Scientist: A glutamate on one of the target's helices meets both chains of our starting antibody Fv. The target is a nuclear transport factor 2 family protein from Sphaerisporangium.

Its sequence is: MDVIERYFQVAQRQDHEGVAACFSEDGVVVDEGRAYRGRPEIQGWREATAGTWTYTVTVLDTEHLGGQEYKAHTLVRGDFPGGEVKLTFRFTLRDGLIARLHIGEQP

The starting Fv is: VH: EVQLVESGGGLVQPGGSLRLSCAASGFTFSSYIIHWVRQSPGKGLEWVARILPKSGDTRYADSVKGRFTISADTSKNTAYLQMNSLRAEDTAIYYCSREKLGGKSRFDYWGQGTLVTVSS VL: DIQMTQSPILLSASVGDRVTITCRASQDIENLLAWYQQRTNGSPRLLIYSANKLQSGVPSRFSGSRSGTDFTLTISSLQPEDIADYYCQQLLEYPFTFGAGTKVEIK

Co-folded model of the target and the binder:
């Protein structure tokens, strides 16, 4: 199971420590003007998000952008305002782990 | 009402120690990253350290690593900065500030600061 | 470390003037930039986050923009209460670094 597939699997089952473990020790998440650096902040981000919203993420497709960069288009449904949003996850991998994840609404 | 109140500043000789406190109220303490930022005379703002109060995870600026220790007591909604081996260049107003974990990256509230003077 | 180069150091303008303060990041920081106001004897006050988002309670004459690694704080019509020092801050990676500041005064 590649790390991108593992990320979505552990995130969906609310395994916050498992989400953090998908990242390198110095891994970074950038999410709509939010940056979380290192596994403890990433775990905290997931825990805080789960305390606020209940939602599911459906991966619609994935794309190799070249090198160690990949993109996943997703549909997120939940109890947040609007109830539904398309998000793009851009992954930069290093040594089989996620070094950087950028999440946004744009393609 | 959100409050962050720093205390514990004062005059200290080089090589001395001080412990600063940042007492928080009006918000869920464990949902925030707590930062210390200092402002020295004639200099701008310098980030010093931060703590995740729930996990206890810490980070430090290189200039203070090994000399300063940040900690938190979630039962008292208070963060601390233990400053050891103080030097003249540590003279500054020390602010605590907060950054919501899971929110947009910003320091949305700052205390009023406490002055630390390191002088012979 | 990401260096934030802020200009001008001193800005003198008349009440009602449009004033512009710039910060340049030494590397890409996405939109992870905040602007703060600090009045004499006061604490920093957040004005702008995510490069262009206005903090709640901040007057609408303040705005922010981004072009690559260049960031701008604009006051559309300078008021006497805007006499202060202004600082930018990057929030992409530790250590979170600040610009050296811009002192705004009334001529």

Colleague: Numbering runs sequentially along each chain. All the structures and binding effects we discuss are computed, not measured.

Scientist: What about heavy P53V+K104E? Pro53 in CDR-H2 has no steady contact. Lys104 in CDR-H3 hydrogen-bonds to the target's Glu32 backbone and rests on its Gly33, close to its Arg34.

Colleague: The pair is predicted to be beneficial and becomes the parent. Val53 stays clear and Glu104 only grazes the target, but heavy Glu99 gains a salt bridge to target Arg34. Removing a positive charge near that arginine may help, though neither mutation is tested alone.

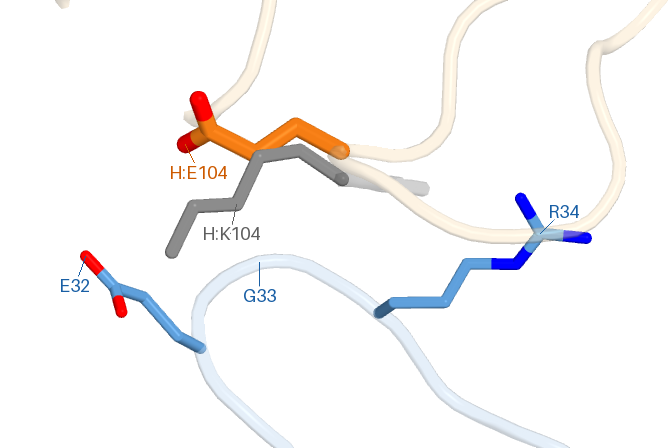
Heavy K104E beside target Glu32, Gly33 and Arg34, with the old side chain gray, the new one orange and target residues blue. These views use one predicted model apiece and draw its polar contacts as dashes; the text follows the consensus of the predictions, so the two can differ.

Scientist: Next is heavy G103I with light L92R. Gly103 brushes target Gly33, Arg34 and Tyr36, while Leu92 in CDR-L3 bonds through its backbone to target Arg37.

Colleague: That is predicted to be strongly deleterious, and the complex cannot be placed reliably. Isoleucine might crowd the loop, or arginine might repel the target's arginines.

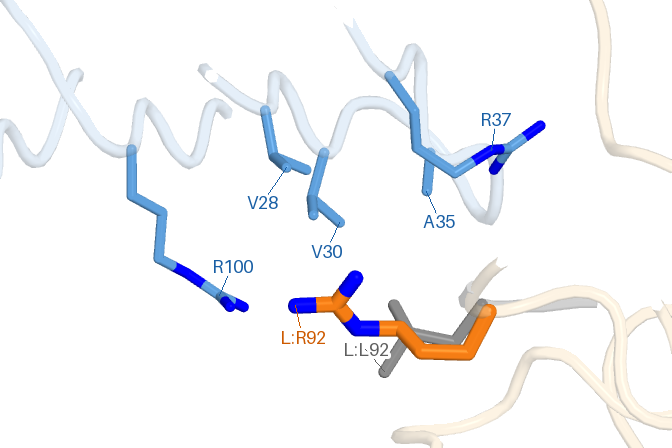
Light L92R near target Val30, Ala35, Arg37 and Arg100.

Scientist: And light E30Y? Glu30 in CDR-L1 forms a salt bridge with target Arg100 and a hydrogen bond with target His102.

Colleague: It is predicted to be harmful here. Tyrosine lies against both and target Val30, without those polar bonds. Heavy Arg59 also loses its hydrogen bond, so the cost may not be purely local.

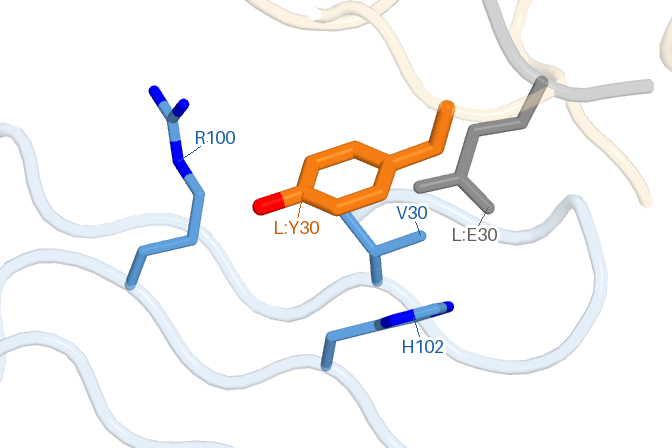
Light E30Y with target Val30, Arg100 and His102.

Scientist: Take heavy D57T with light S50I. Asp57 leans on target Pro40, and Ser50 in CDR-L2 skims target Gly33.

Colleague: Together they are predicted to be very harmful, leaving no dependable binding geometry. Both introduce branched side chains that may fit poorly, but I cannot separate their effects.

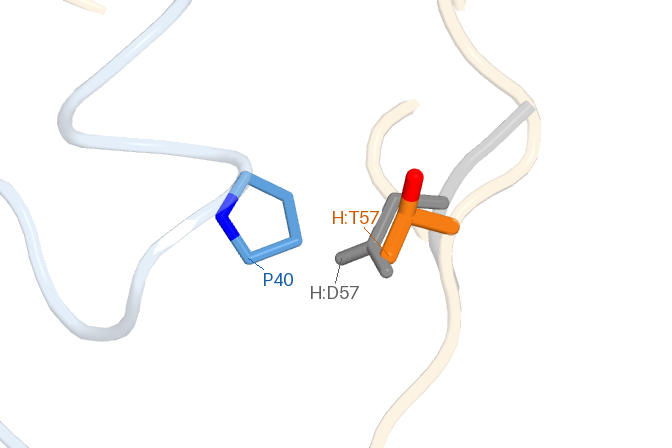
Heavy D57T next to target Pro40.

Scientist: Heavy Leu101 in CDR-H3 nestles against target Tyr36 and Gly44. What does L101T do?

Colleague: This mutation alone is predicted to be severely deleterious, and the docking becomes uncertain. Threonine is shorter and more polar, so it probably cannot fill the space between the aromatic ring and the helix.

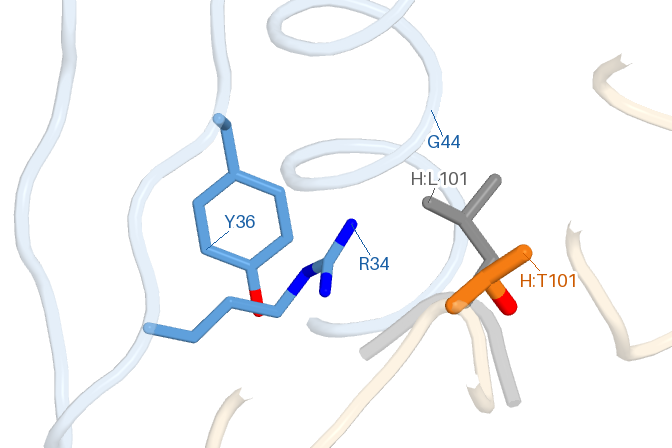
Heavy L101T among target Arg34, Tyr36 and Gly44.

Scientist: How about heavy R59L? That CDR-H2 arginine hydrogen-bonds to the backbone of target Arg37.

Colleague: The swap is predicted to be deleterious. Leucine cannot donate that bond and makes no lasting contact. Heavy Glu99 also trades target Arg34 for Arg37, suggesting a wider shift.

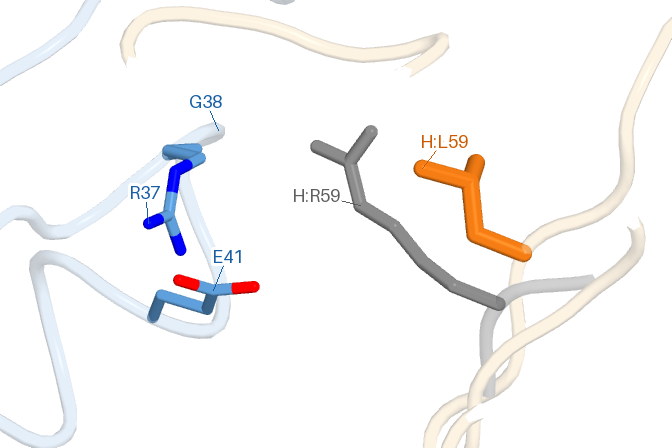
Heavy R59L near target Arg37, Gly38 and Glu41.

Scientist: Heavy Leu52 covers target Pro40 and Glu41. What happens with L52Y?

Colleague: Tyrosine there is predicted to be harmful. It keeps Glu41 but loses Pro40, and heavy Arg50 no longer nestles against Glu41. The compact leucine probably suits this stretch of helix better than a long, flat ring.

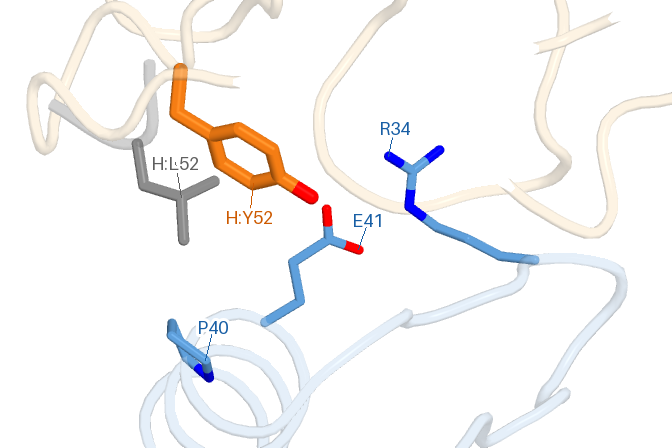
Heavy L52Y with target Arg34, Pro40 and Glu41.

Scientist: Now heavy R106P. This CDR-H3 arginine has no persistent contact with the target.

Colleague: It is predicted to be helpful, and we carry it into the parent. Proline only brushes target Arg34. Light Leu32 settles onto target Val30 and Ala35, and light Ser50 bonds to the target's Gly33 backbone, while heavy Ser105 and light Leu92 lose backbone bonds. Proline may stiffen the loop, and it removes another positive charge near an arginine-rich surface.

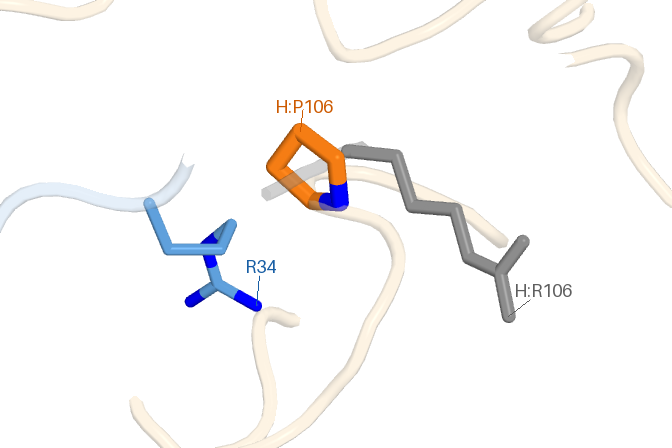
Heavy R106P beside target Arg34.

Scientist: What of light E30D+S50G? Glu30 still holds target Arg100 and His102, and Ser50 has its bond to target Gly33.

Colleague: The combination is predicted to be neutral, so the parent stays. Aspartate keeps both interactions despite being shorter. Glycine gives up the serine's bond, which suggests that bond is dispensable in this pairing.

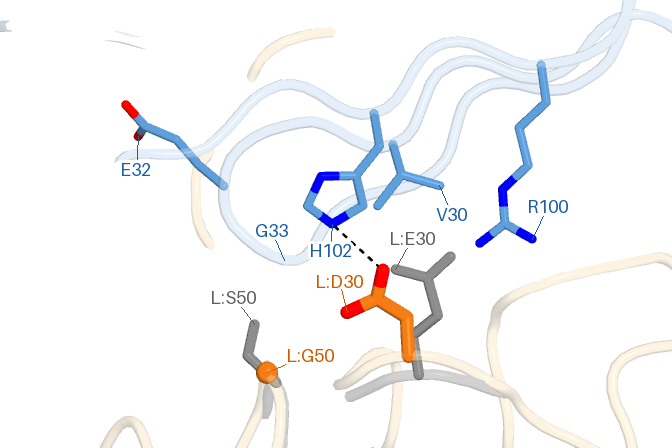
Light E30D+S50G with target Val30, Glu32, Gly33, Arg100 and His102.

Scientist: Light Phe96 in CDR-L3 lies against target Arg37. And F96Y?

Colleague: Adding the hydroxyl is predicted to be harmless, with no gain to carry forward. Tyrosine only grazes target Ala35. Light Leu91 loses its backbone bond to target Arg37, but light Leu92 gains one and light Glu93 forms a salt bridge there, perhaps evening things out.

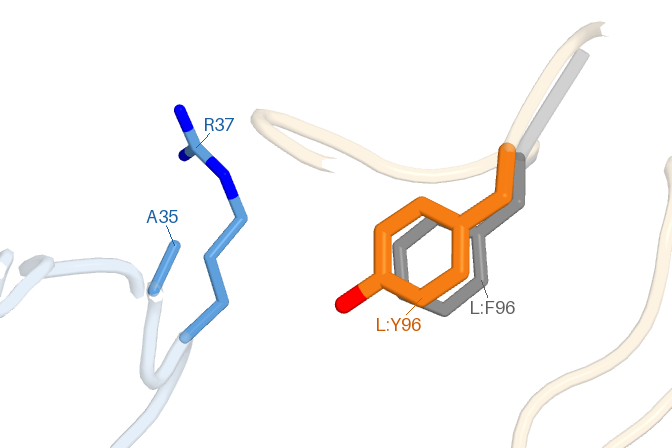
Light F96Y near target Ala35 and Arg37.

Scientist: Then light Y94R. Tyr94 rests on target Arg37 and Glu41 and hydrogen-bonds to the glutamate.

Colleague: That is predicted to be deleterious. Arginine does form a salt bridge with Glu41, but the ring's packing is gone. The charge pair apparently cannot replace it, especially with target Arg37 close by.

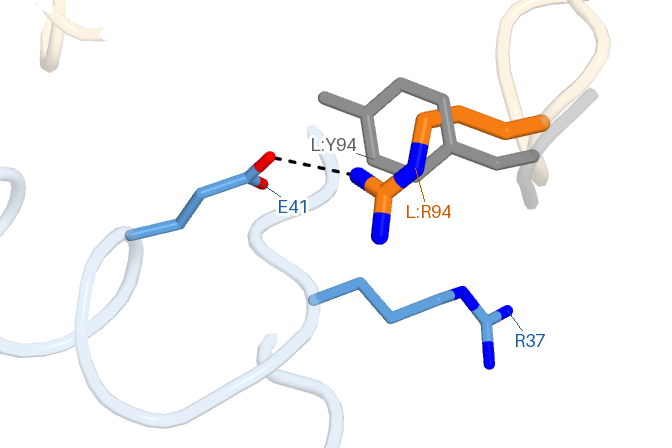
Light Y94R with target Arg37 and Glu41.

Scientist: Heavy Glu99 lies along target Arg34 and makes a salt bridge with it. What about E99Q?

Colleague: The effect is predicted to be strongly harmful. Glutamine still lies along the arginine, but the salt bridge disappears, and light Leu32 and Ser50 lose contacts too. The side chains are nearly the same shape, so the charge is probably what matters.

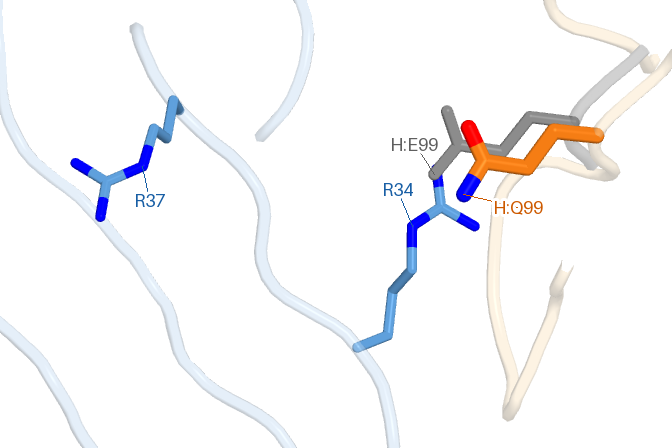
Heavy E99Q near target Arg34 and Arg37.

Scientist: Consider heavy G102R+S105N. The Gly102 backbone bonds to target Tyr36, and Ser105 just reaches target Arg34.

Colleague: This mutant is predicted to be harmful. The new arginine forms a salt bridge with target Glu32 and reaches target Trp45, Ala48 and Thr49, while Asn105 has no steady partner. However, heavy Leu101 leaves target Tyr36, and heavy Lys54 loses its salt bridge to target Glu47. The added contacts may displace better ones, though either mutation could be responsible.

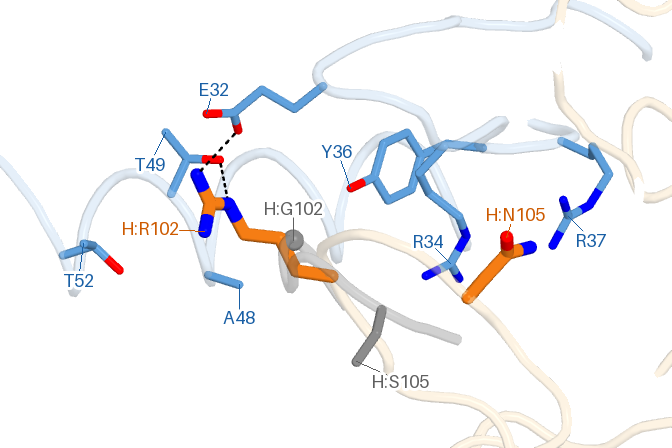
Heavy G102R+S105N with target Glu32, Arg34, Tyr36, Ala48 and Thr49.

Scientist: What does light E30Y do in the parent carrying heavy Pro106? Glu30 has the same bonds to target Arg100 and His102.

Colleague: This time it is predicted to be neutral, and the parent is kept. Tyrosine again covers target Val30, Arg100 and His102, and now also hydrogen-bonds to Arg100. That bond may offset the lost salt bridge, so the effect seems to depend on the background.

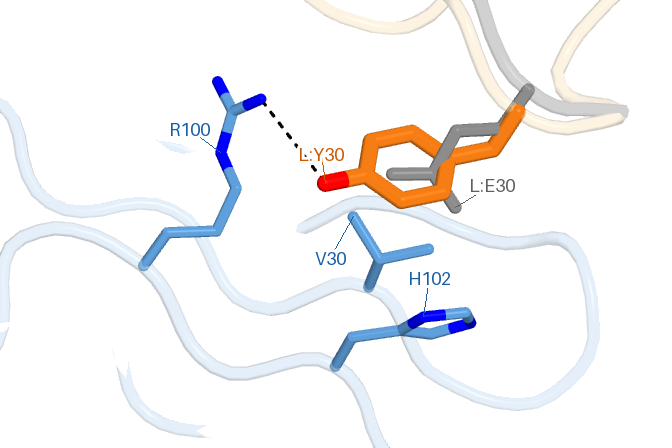
Light E30Y against target Val30, Arg100 and His102.

Scientist: And heavy R50W+R59V? Arg50 presses against target Glu41 and forms a salt bridge with it, while Arg59 now only skims target Arg37 and Gly38.

Colleague: That pair is predicted to be highly deleterious, with no trustworthy arrangement of the complex. Replacing the glutamate's charge partner with a bulky ring is a plausible cause, but Val59 may contribute.

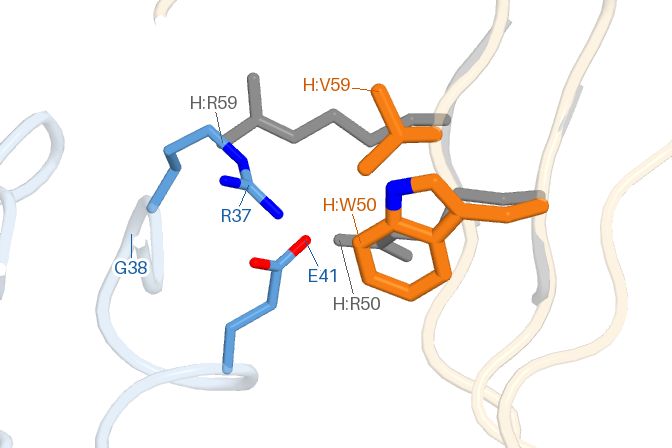
Heavy R50W+R59V laid onto the parent's pose, near target Arg37, Gly38 and Glu41.

Scientist: Which design comes out best overall?

Colleague: Heavy P53V+K104E+R106P, with the light chain unchanged. It is predicted to bind far better than the start, and its modelled interface is confident.

Its sequence is: VH: EVQLVESGGGLVQPGGSLRLSCAASGFTFSSYIIHWVRQSPGKGLEWVARILVKSGDTRYADSVKGRFTISADTSKNTAYLQMNSLRAEDTAIYYCSREKLGGESPFDYWGQGTLVTVSS VL: DIQMTQSPILLSASVGDRVTITCRASQDIENLLAWYQQRTNGSPRLLIYSANKLQSGVPSRFSGSRSGTDFTLTISSLQPEDIADYYCQQLLEYPFTFGAGTKVEIK

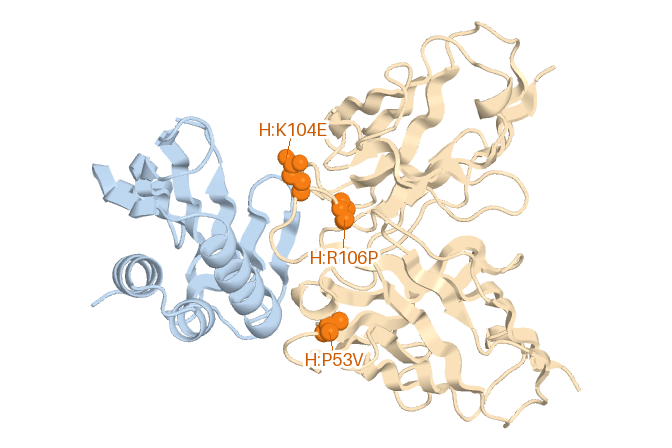
The final complex, with the target pale blue, the binder pale orange and side chains that differ from the start as orange spheres.

Scientist: So what does this target want from a binder?

Colleague: The predictions favor an acid at heavy 99 facing target Arg34, and leucine at heavy 101 against target Tyr36 and Gly44. Around target Pro40 and Glu41, they favor leucine at heavy 52, tyrosine at light 94 and arginine at heavy 50, though that arginine is only changed in a pair. Arginine also beats leucine at heavy 59, and proline suits heavy 106.

There is more freedom at light 96, which accepts either phenylalanine or tyrosine, and at light 30, where an acid pairs with target Arg100 and tyrosine is tolerated in one background. The predictions argue against neutralizing heavy Glu99 or trading well-fitted packing for a new salt bridge. More tentatively, they discourage extra positive charge near the target's arginines and bulky replacements for heavy Gly102 and Gly103.